Designing a nanobody against a YceI-like protein

A methionine in one of the target's loops offers a binder a long, flexible, greasy side chain, while the proline and glycine just before it help shape the backbone alongside. The target is a lipid/polyisoprenoid-binding YceI-like domain-containing protein from Actinomycetes. All structures and binding effects here are computed rather than measured.

Target sequence: MSAVGGGDLGGQQIGCGVYTIDPERSTISFQTRAMFGLMGVRGTFGVGGGKITVADPVEESTAEATVSAEAFSSGNAKRDEHVRSGDYLDAKNHPHFSFVGESFEWSGDHGTLRGQLTVKEVKQPVTLDVTTVSGDEQNLTARATTTIDRFDFGVKTAPGMTGRKLNIVLDIVASR

Starting nanobody: EVQLVESGGGLVQAGGSLRLSCVASGITVETAALAWYRQPPGNERDWVATIFLGRIEYADSVKGRFTVSRDNAKNTLYLQMNSLEPEDTATYYCWDFINYIWGQGTLVTVSS

A model of the two together, with the target as the first chain:
Amino acid sequence: MSAVGGGDLGGQQIGCGVYTIDPERSTISFQTRAMFGLMGVRGTFGVGGGKITVADPVEESTAEATVSAEAFSSGNAKRDEHVRSGDYLDAKNHPHFSFVGESFEWSGDHGTLRGQLTVKEVKQPVTLDVTTVSGDEQNLTARATTTIDRFDFGVKTAPGMTGRKLNIVLDIVASR
Amino acid sequence: EVQLVESGGGLVQAGGSLRLSCVASGITVETAALAWYRQPPGNERDWVATIFLGRIEYADSVKGRFTVSRDNAKNTLYLQMNSLEPEDTATYYCWDFINYIWGQGTLVTVSS
Repeated sequence: MSAVGGGDLGGQQIGCGVYTIDPERSTISFQTRAMFGLMGVRGTFGVGGGKITVADPVEESTAEATVSAEAFSSGNAKRDEHVRSGDYLDAKNHPHFSFVGESFEWSGDHGTLRGQLTVKEVKQPVTLDVTTVSGDEQNLTARATTTIDRFDFGVKTAPGMTGRKLNIVLDIVASR
Repeated sequence: EVQLVESGGGLVQAGGSLRLSCVASGITVETAALAWYRQPPGNERDWVATIFLGRIEYADSVKGRFTVSRDNAKNTLYLQMNSLEPEDTATYYCWDFINYIWGQGTLVTVSS
């Protein structure tokens, strides 16, 4: 498989194959609004690991990853402790969320990766808008965005006071 | 220093009523973002209700049976619990969303 073929994402020569996600160089950022919209809250989830498979044709590409709930951070230690507790994420009993990709569409400068996200045993379809891809035969970086509604996963505590919809930005670094 | 002190718990028969109080100091209940939570024996803590300014929200399991109110002159938040069921048995806590402070809790036991 040539690096010029189905691995040509975003105008880059990205080799086909399996790339390992680097948890330390990858970030999952979120933004939401709390207190009935009066307060913006920003933070990060941890990247637990995963892989990206770049295929030919490119639409056969996919990804799977884990998200560390225990590494949740919003810049306030007391809020983080409460969000990790059984009131929200229950990170002690559910330390990781998982994503498994199912289909990928690419239009030359952006793409859509659809898959299943599991949070605390609740599985829901999610769509990732892939907006930036770059790399070479051995390295891959990508940016994707999505919006997650915590109610879809049964995390319904304190509606209005705790943000319901999270705007997510993923900045992923992977290599082979 | 912010403190929340719950009281009013006790033993009550199914179908009965209780009113819980959460007396606050170091904050003004009228403008605070406060909640009631409960922890059933051997289980995780569950959200019950939230009050912030003119907005009150209830968990589905208590809607129609529980009512949140406050007395600003006494700086106190109340939870009126009617039509109590054995599954309402729990330690009830007051929570402050701004200062991230829990009260010590007050135990409610509902017998069949």

Numbering runs sequentially along each chain, without an antibody scheme. At the start, the binder's Ala33, Thr50, Phe52 and Phe97 surround that methionine, Met161. The site also includes the target's hydrophobic Met35, Phe36 and Leu38, and a helical stretch bearing Lys78, Arg79 and His82. Every swap is made in the binder and compared with the baseline, the best design so far. Only improvements are carried forward.

What do T50D in CDR2 and F97Y in CDR3 do together? They are expected to help, and both enter the baseline. Each position still touches the target's Met161, though 97 loses Ala158 in this model. Nearby, the binder's Glu57 gains a hydrogen bond to the backbone of target Gly160. This trial alone cannot divide the credit.

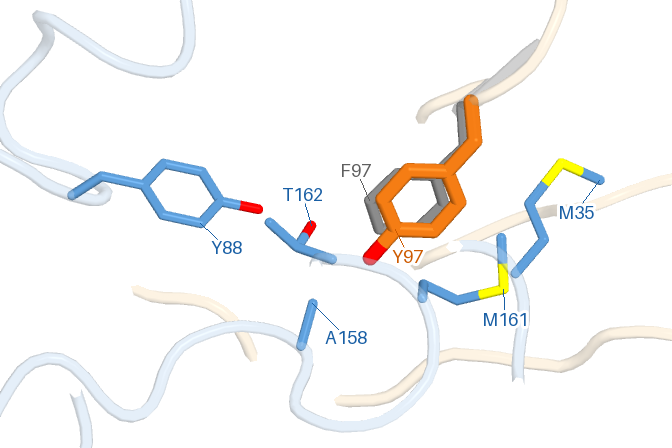
F97Y, with the old side chain gray, the new one orange, and target residues including Ala158 and Met161 blue. Here and below, any dashes link polar atoms that lie close in one sampled model; some don't hold up in repeat predictions, and the text doesn't count them.

How do L34T in CDR1 and R55F and E57A in CDR2 fare? These are also expected to help, and all are kept. Position 34 has no lasting target contact either way. Phe55 replaces a charged side chain with a ring against the target's Phe36, which Ala57 also touches, while the glutamate's contact with Pro159 and bond to Gly160 disappear. Less polar surroundings may suit Phe36.

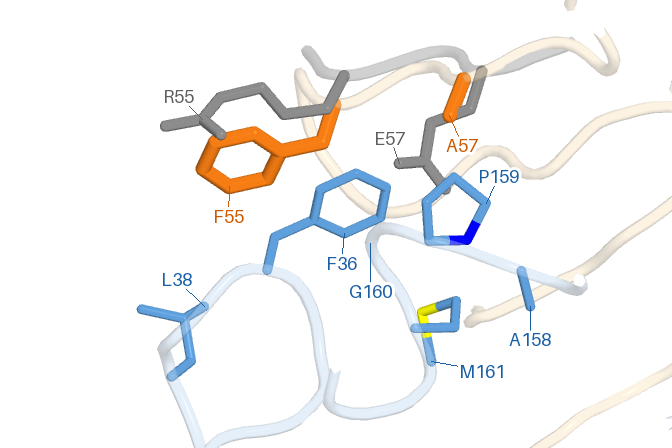
E57A and R55F near the target's Phe36, Pro159 and Gly160.

What about D50F, F55W and the CDR3 swap Y100N? The set is expected to hurt badly. In the baseline, Asp50 meets the target's Ala158 and Met161, Phe55 meets Phe36, and Tyr100 lies along Lys78 and Arg79. The variant cannot be placed reliably, so its contacts offer no explanation.

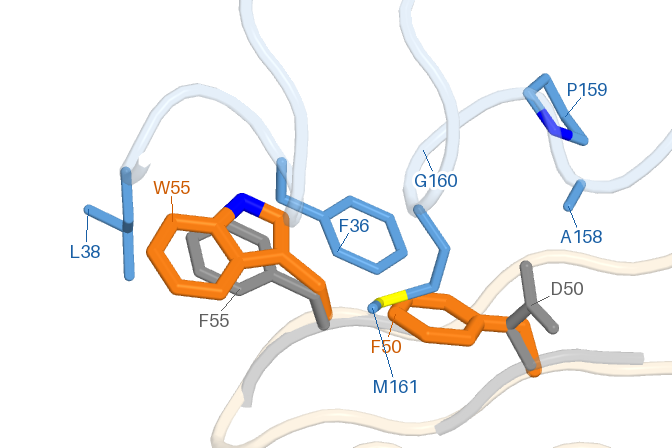
D50F and F55W laid onto the baseline pose, near the target's Phe36, Ala158 and Met161.

What happens with D50T alone? Restoring threonine is expected to hurt a great deal. It still touches the target's Met161 but loses Ala158, and the salt bridge from binder Arg45 to target Asp87 goes too. This isolates the value of Asp50, whose carboxylate plausibly suits the backbone of the Met161 loop better than a branched, neutral side chain.

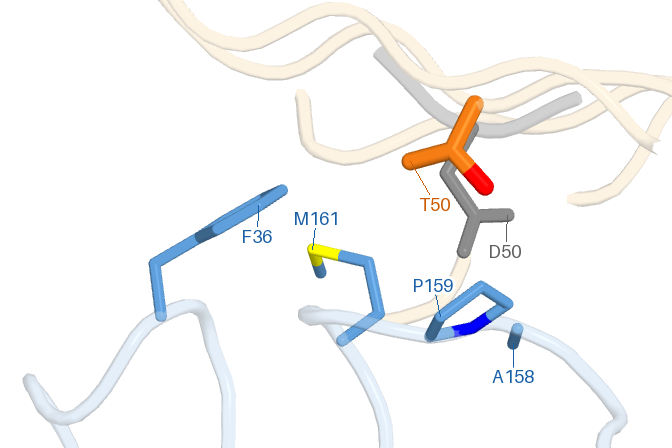
D50T beside the target's Ala158, Pro159 and Met161.

Where do L53I and F55W in CDR2 lead when joined by Y100R? They are expected to hurt severely. Beforehand, Leu53 only grazes the target's Leu38, while Phe55 and Tyr100 rest on Phe36 and the helix. No dependable pose emerges afterward. Arginine could be unwelcome beside the target's positive Lys78 and Arg79, but that is conjecture.

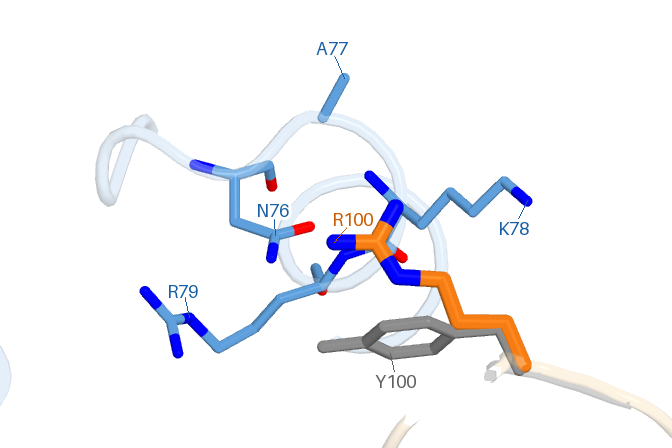
Y100R overlaid on the baseline pose, with the target's Asn76, Lys78 and Arg79.

What is the effect of D50S, F55L and Y100L? This trial is also expected to hurt greatly. The leucines keep the target partners of the rings they replace, and Leu100 adds Asn76. Ser50 loses the target's Ala158, however, and the binder's Ala33 parts from Met161. A looser fit at that loop or the loss of flat aromatic surfaces could be responsible.

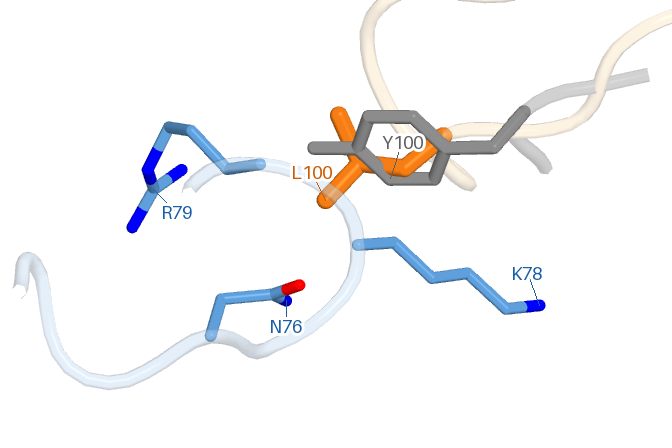
Y100L next to the target's Asn76, Lys78 and Arg79.

How does the design respond to F52W and L53F in CDR2 with N99W in CDR3? They are expected to hurt. Trp52 retains the target's Met35, Phe36 and Leu38 but loses Met161. Phe53 finds no steady partner, and Trp99 merely brushes target Lys78, as asparagine does. The extra bulk seems to buy no useful packing.

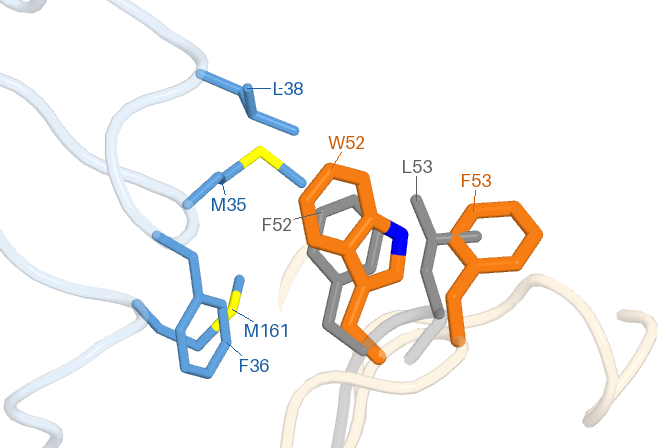
F52W and L53F with the target's Met35, Phe36, Leu38 and Met161.

Does A57V change anything? It is expected to make little difference, so Ala57 stays. Both side chains touch the target's Phe36, suggesting that this spot has room for a slightly larger nonpolar group without rewarding it.

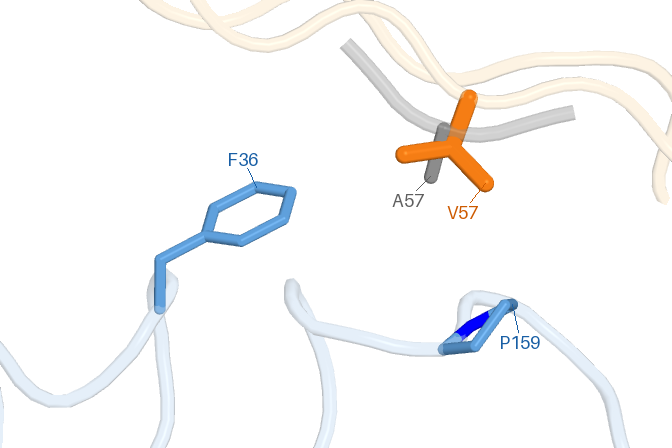
A57V beside the target's Phe36 and Pro159.

What follows from pairing D50T with F52G? The pair is expected to hurt heavily, and the modelled placement becomes uncertain. Glycine removes a ring that spans the target's Met35, Phe36, Leu38 and Met161. That looks costly, but D50T is already very unfavorable alone, so the ring's share is unknown.

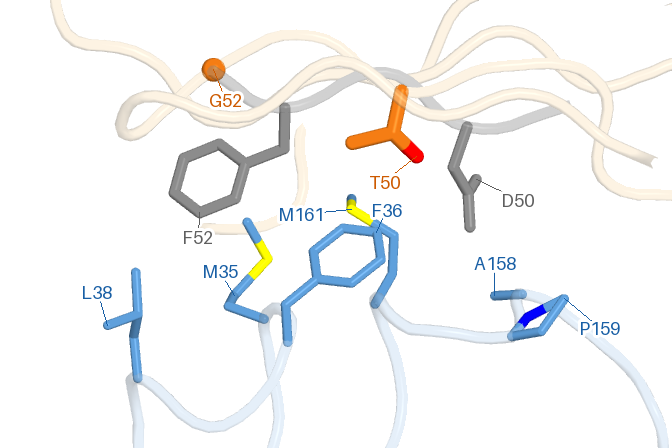
D50T and F52G near the target's Met35, Phe36, Leu38 and Met161.

And A33V in CDR1, combined with D50S and F52L? These swaps are expected to hurt sharply. All three original residues touch the target's Met161, so changing them together may spoil the recess that holds it. There is no trustworthy pose to confirm this.

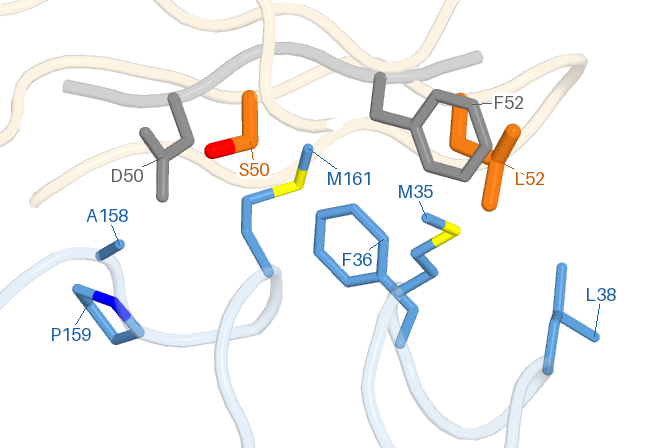
F52L and D50S with the target's Phe36, Ala158 and Met161.

What comes of F55M, N99A and Y100R? Together they are expected to hurt a lot. Met55 stays on the target's Phe36, Ala99 gives up a faint touch on Lys78, and the binder's Phe52 loses Leu38. Arg100 lies against the target's Lys78 and Arg79 just as tyrosine does, but brings like charges together, a possible cost even where contacts survive.

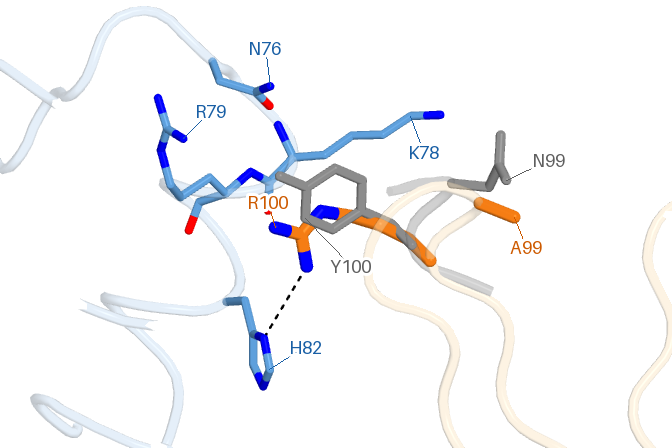
Y100R and N99A near the target's Lys78, Arg79 and His82.

How does D50T fare alongside L53G? The combination is expected to hurt. Thr50 again loses the target's Ala158, and Gly53 drops a marginal contact with Leu38. The nanobody shifts, its framework making new contacts with the target's Asp87 and Phe36 while Ala33 leaves Met161. This rearrangement makes the separate effects hard to read.

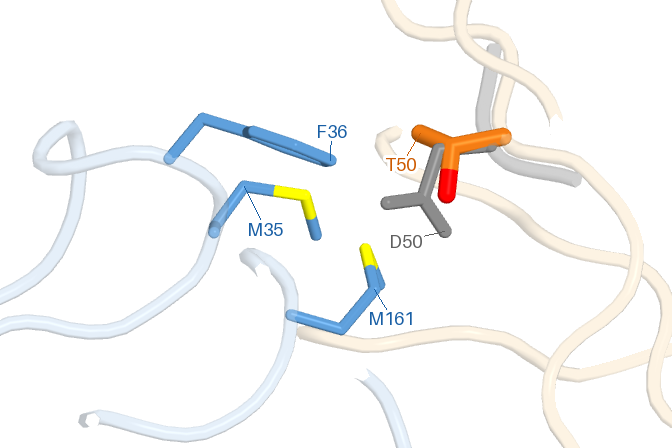
D50T, with the old binder laid onto the new pose, near the target's Met35, Phe36 and Met161.

What if F55H accompanies I98P in CDR3? This is expected to hurt badly. Phe55 normally sits on the target's Phe36 and Ile98 skims Met35, but the variant has no convincing placement. Histidine is more polar and proline restricts the backbone, and either could matter.

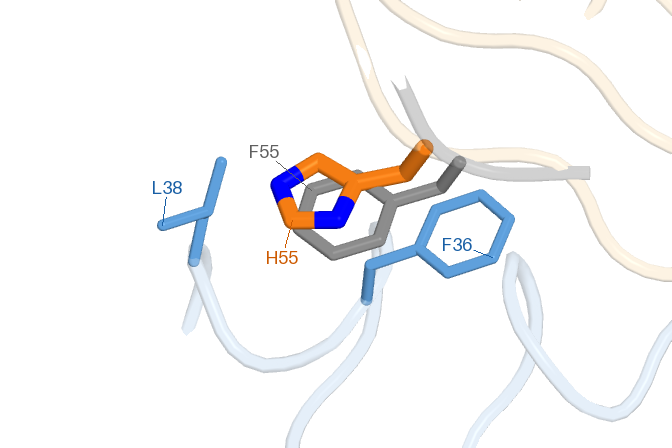
F55H beside the target's Phe36 and Leu38.

What does Y97N do on its own? It is expected to help, and Asn97 joins the baseline. The smaller side chain keeps the target's Met161 and gives up Ala158. The binder's Phe52 also releases Met161, but Ala33 reaches Met35, and Asp50 gains contact with Phe36 and a hydrogen bond to the Gly160 backbone. Removing the ring may let the target loop settle against Asp50.

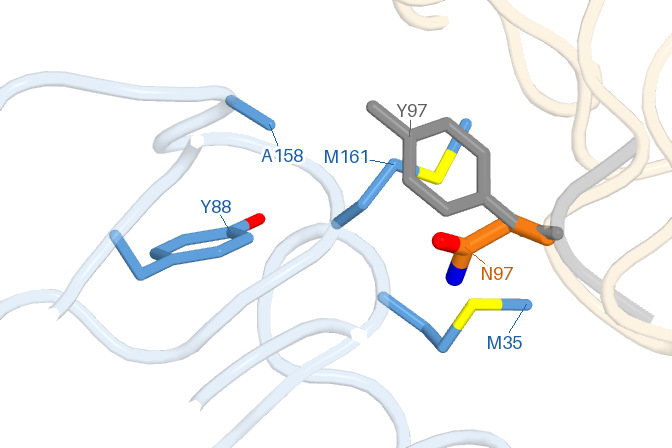
Y97N among the target's Met35, Tyr88, Ala158 and Met161.

How do the CDR2 swaps D50G, I51K and A57L turn out? They are expected to hurt severely. Baseline Asp50 now hydrogen-bonds to the backbone of the target's Gly160 and Met161, whereas glycine loses those bonds and hardly reaches Met161. Position 51 remains peripheral, and Leu57 adds target Pro159 to its Phe36 contact. The missing carboxylate is the likeliest cause, though it is not isolated here.

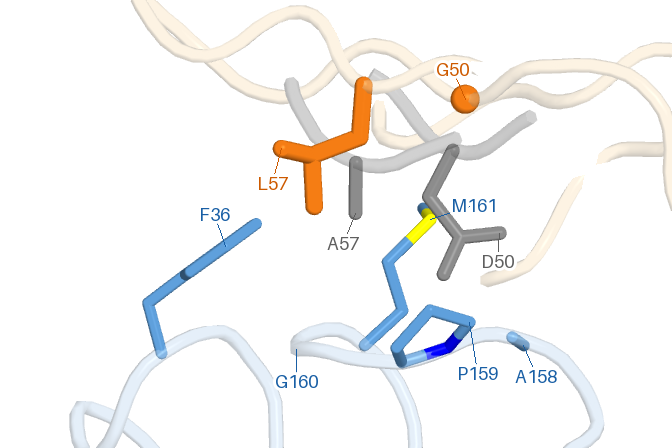
D50G and A57L with the target's Phe36, Pro159, Gly160 and Met161.

What about I51A with N97W? The pair is expected to hurt. Ala51 loses a light touch on the target's Met161, while Trp97 keeps Met161 and adds His82 and Ala158. Yet Asp50 loses its backbone hydrogen bonds, suggesting that bulk at 97 gains packing at the expense of a more useful polar fit.

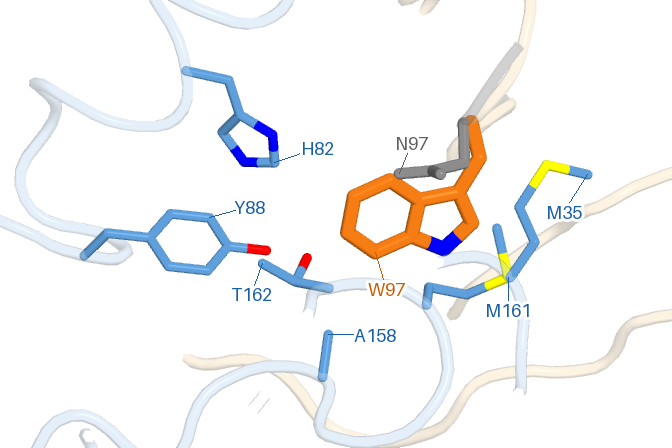
N97W near the target's His82, Ala158 and Met161.

Where do N97Y and Y100L leave the design? They are expected to hurt greatly. Tyr97 regains the target's Ala158, and Asp50 loses its Phe36 contact and Gly160 bond. Leu100 stays on the target's Lys78 and Arg79 but misses Asn76. The drop looks larger than undoing Y97N would explain, so the Tyr100 ring probably contributes too.

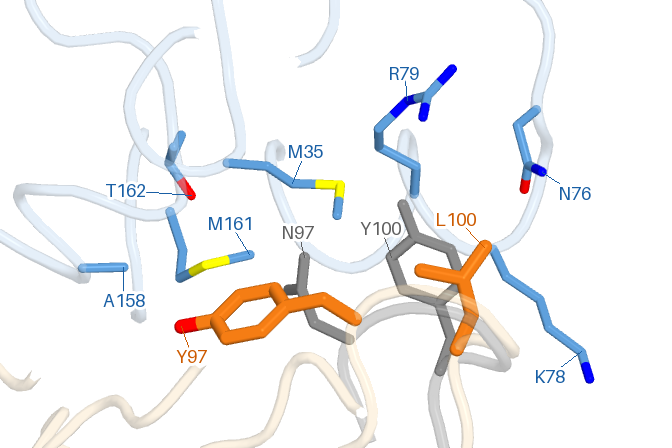
Y100L and N97Y with the target's Lys78, Arg79, Ala158 and Met161.

What results from D50S, F52W and N97F? The set is expected to hurt heavily. It replaces the aspartate bonded to the target's backbone, enlarges the ring on Met35, Phe36 and Leu38, and returns bulk beside Met161. The pose is too uncertain to show which matters most.

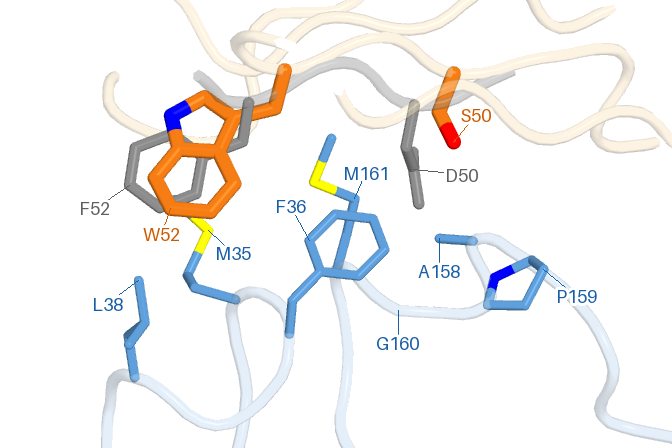
F52W and D50S near the target's Met35, Phe36, Gly160 and Met161.

The best design overall carries L34T, T50D, R55F, E57A and F97N, the last reached by way of tyrosine. It is predicted to bind far better than the start, with a confidently modelled interface.

Final nanobody: EVQLVESGGGLVQAGGSLRLSCVASGITVETAATAWYRQPPGNERDWVADIFLGFIAYADSVKGRFTVSRDNAKNTLYLQMNSLEPEDTATYYCWDNINYIWGQGTLVTVSS

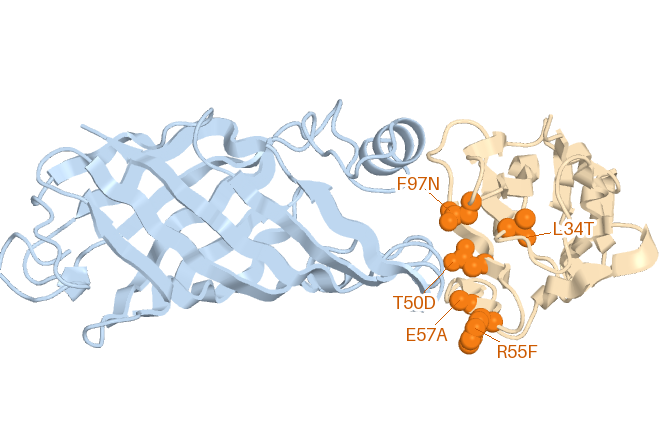
The final complex, with the target pale blue, the binder pale orange, and side chains that differ from the start as orange spheres.

So what does this target want from a binder? The predictions most clearly favor aspartate at binder position 50, accepting hydrogen bonds from the backbone of the target's Gly160 and Met161, together with a compact asparagine at 97 that appears to leave room for them. Single swaps support both choices.

With less certainty, since the swaps come in groups, they favor the binder's Phe52 and Phe55 on the hydrophobic patch around target Phe36, and Tyr100 along target Asn76, Lys78 and Arg79. A small nonpolar residue, alanine or valine, serves at 57. The binder's Ala33 and Ile98 on Met35, Tyr37 and Trp47 on Thr157, Trp95 on His82 and Arg45 paired with Asp87 round out the modelled interface, though none is tested alone.

The predictions argue against replacing Asp50 or crowding position 97 with a ring and, more tentatively, against positive charge at 100 or extra bulk at 52 and 55. Added contact does not appear to pay when it costs the hydrogen bonds to the target's methionine loop.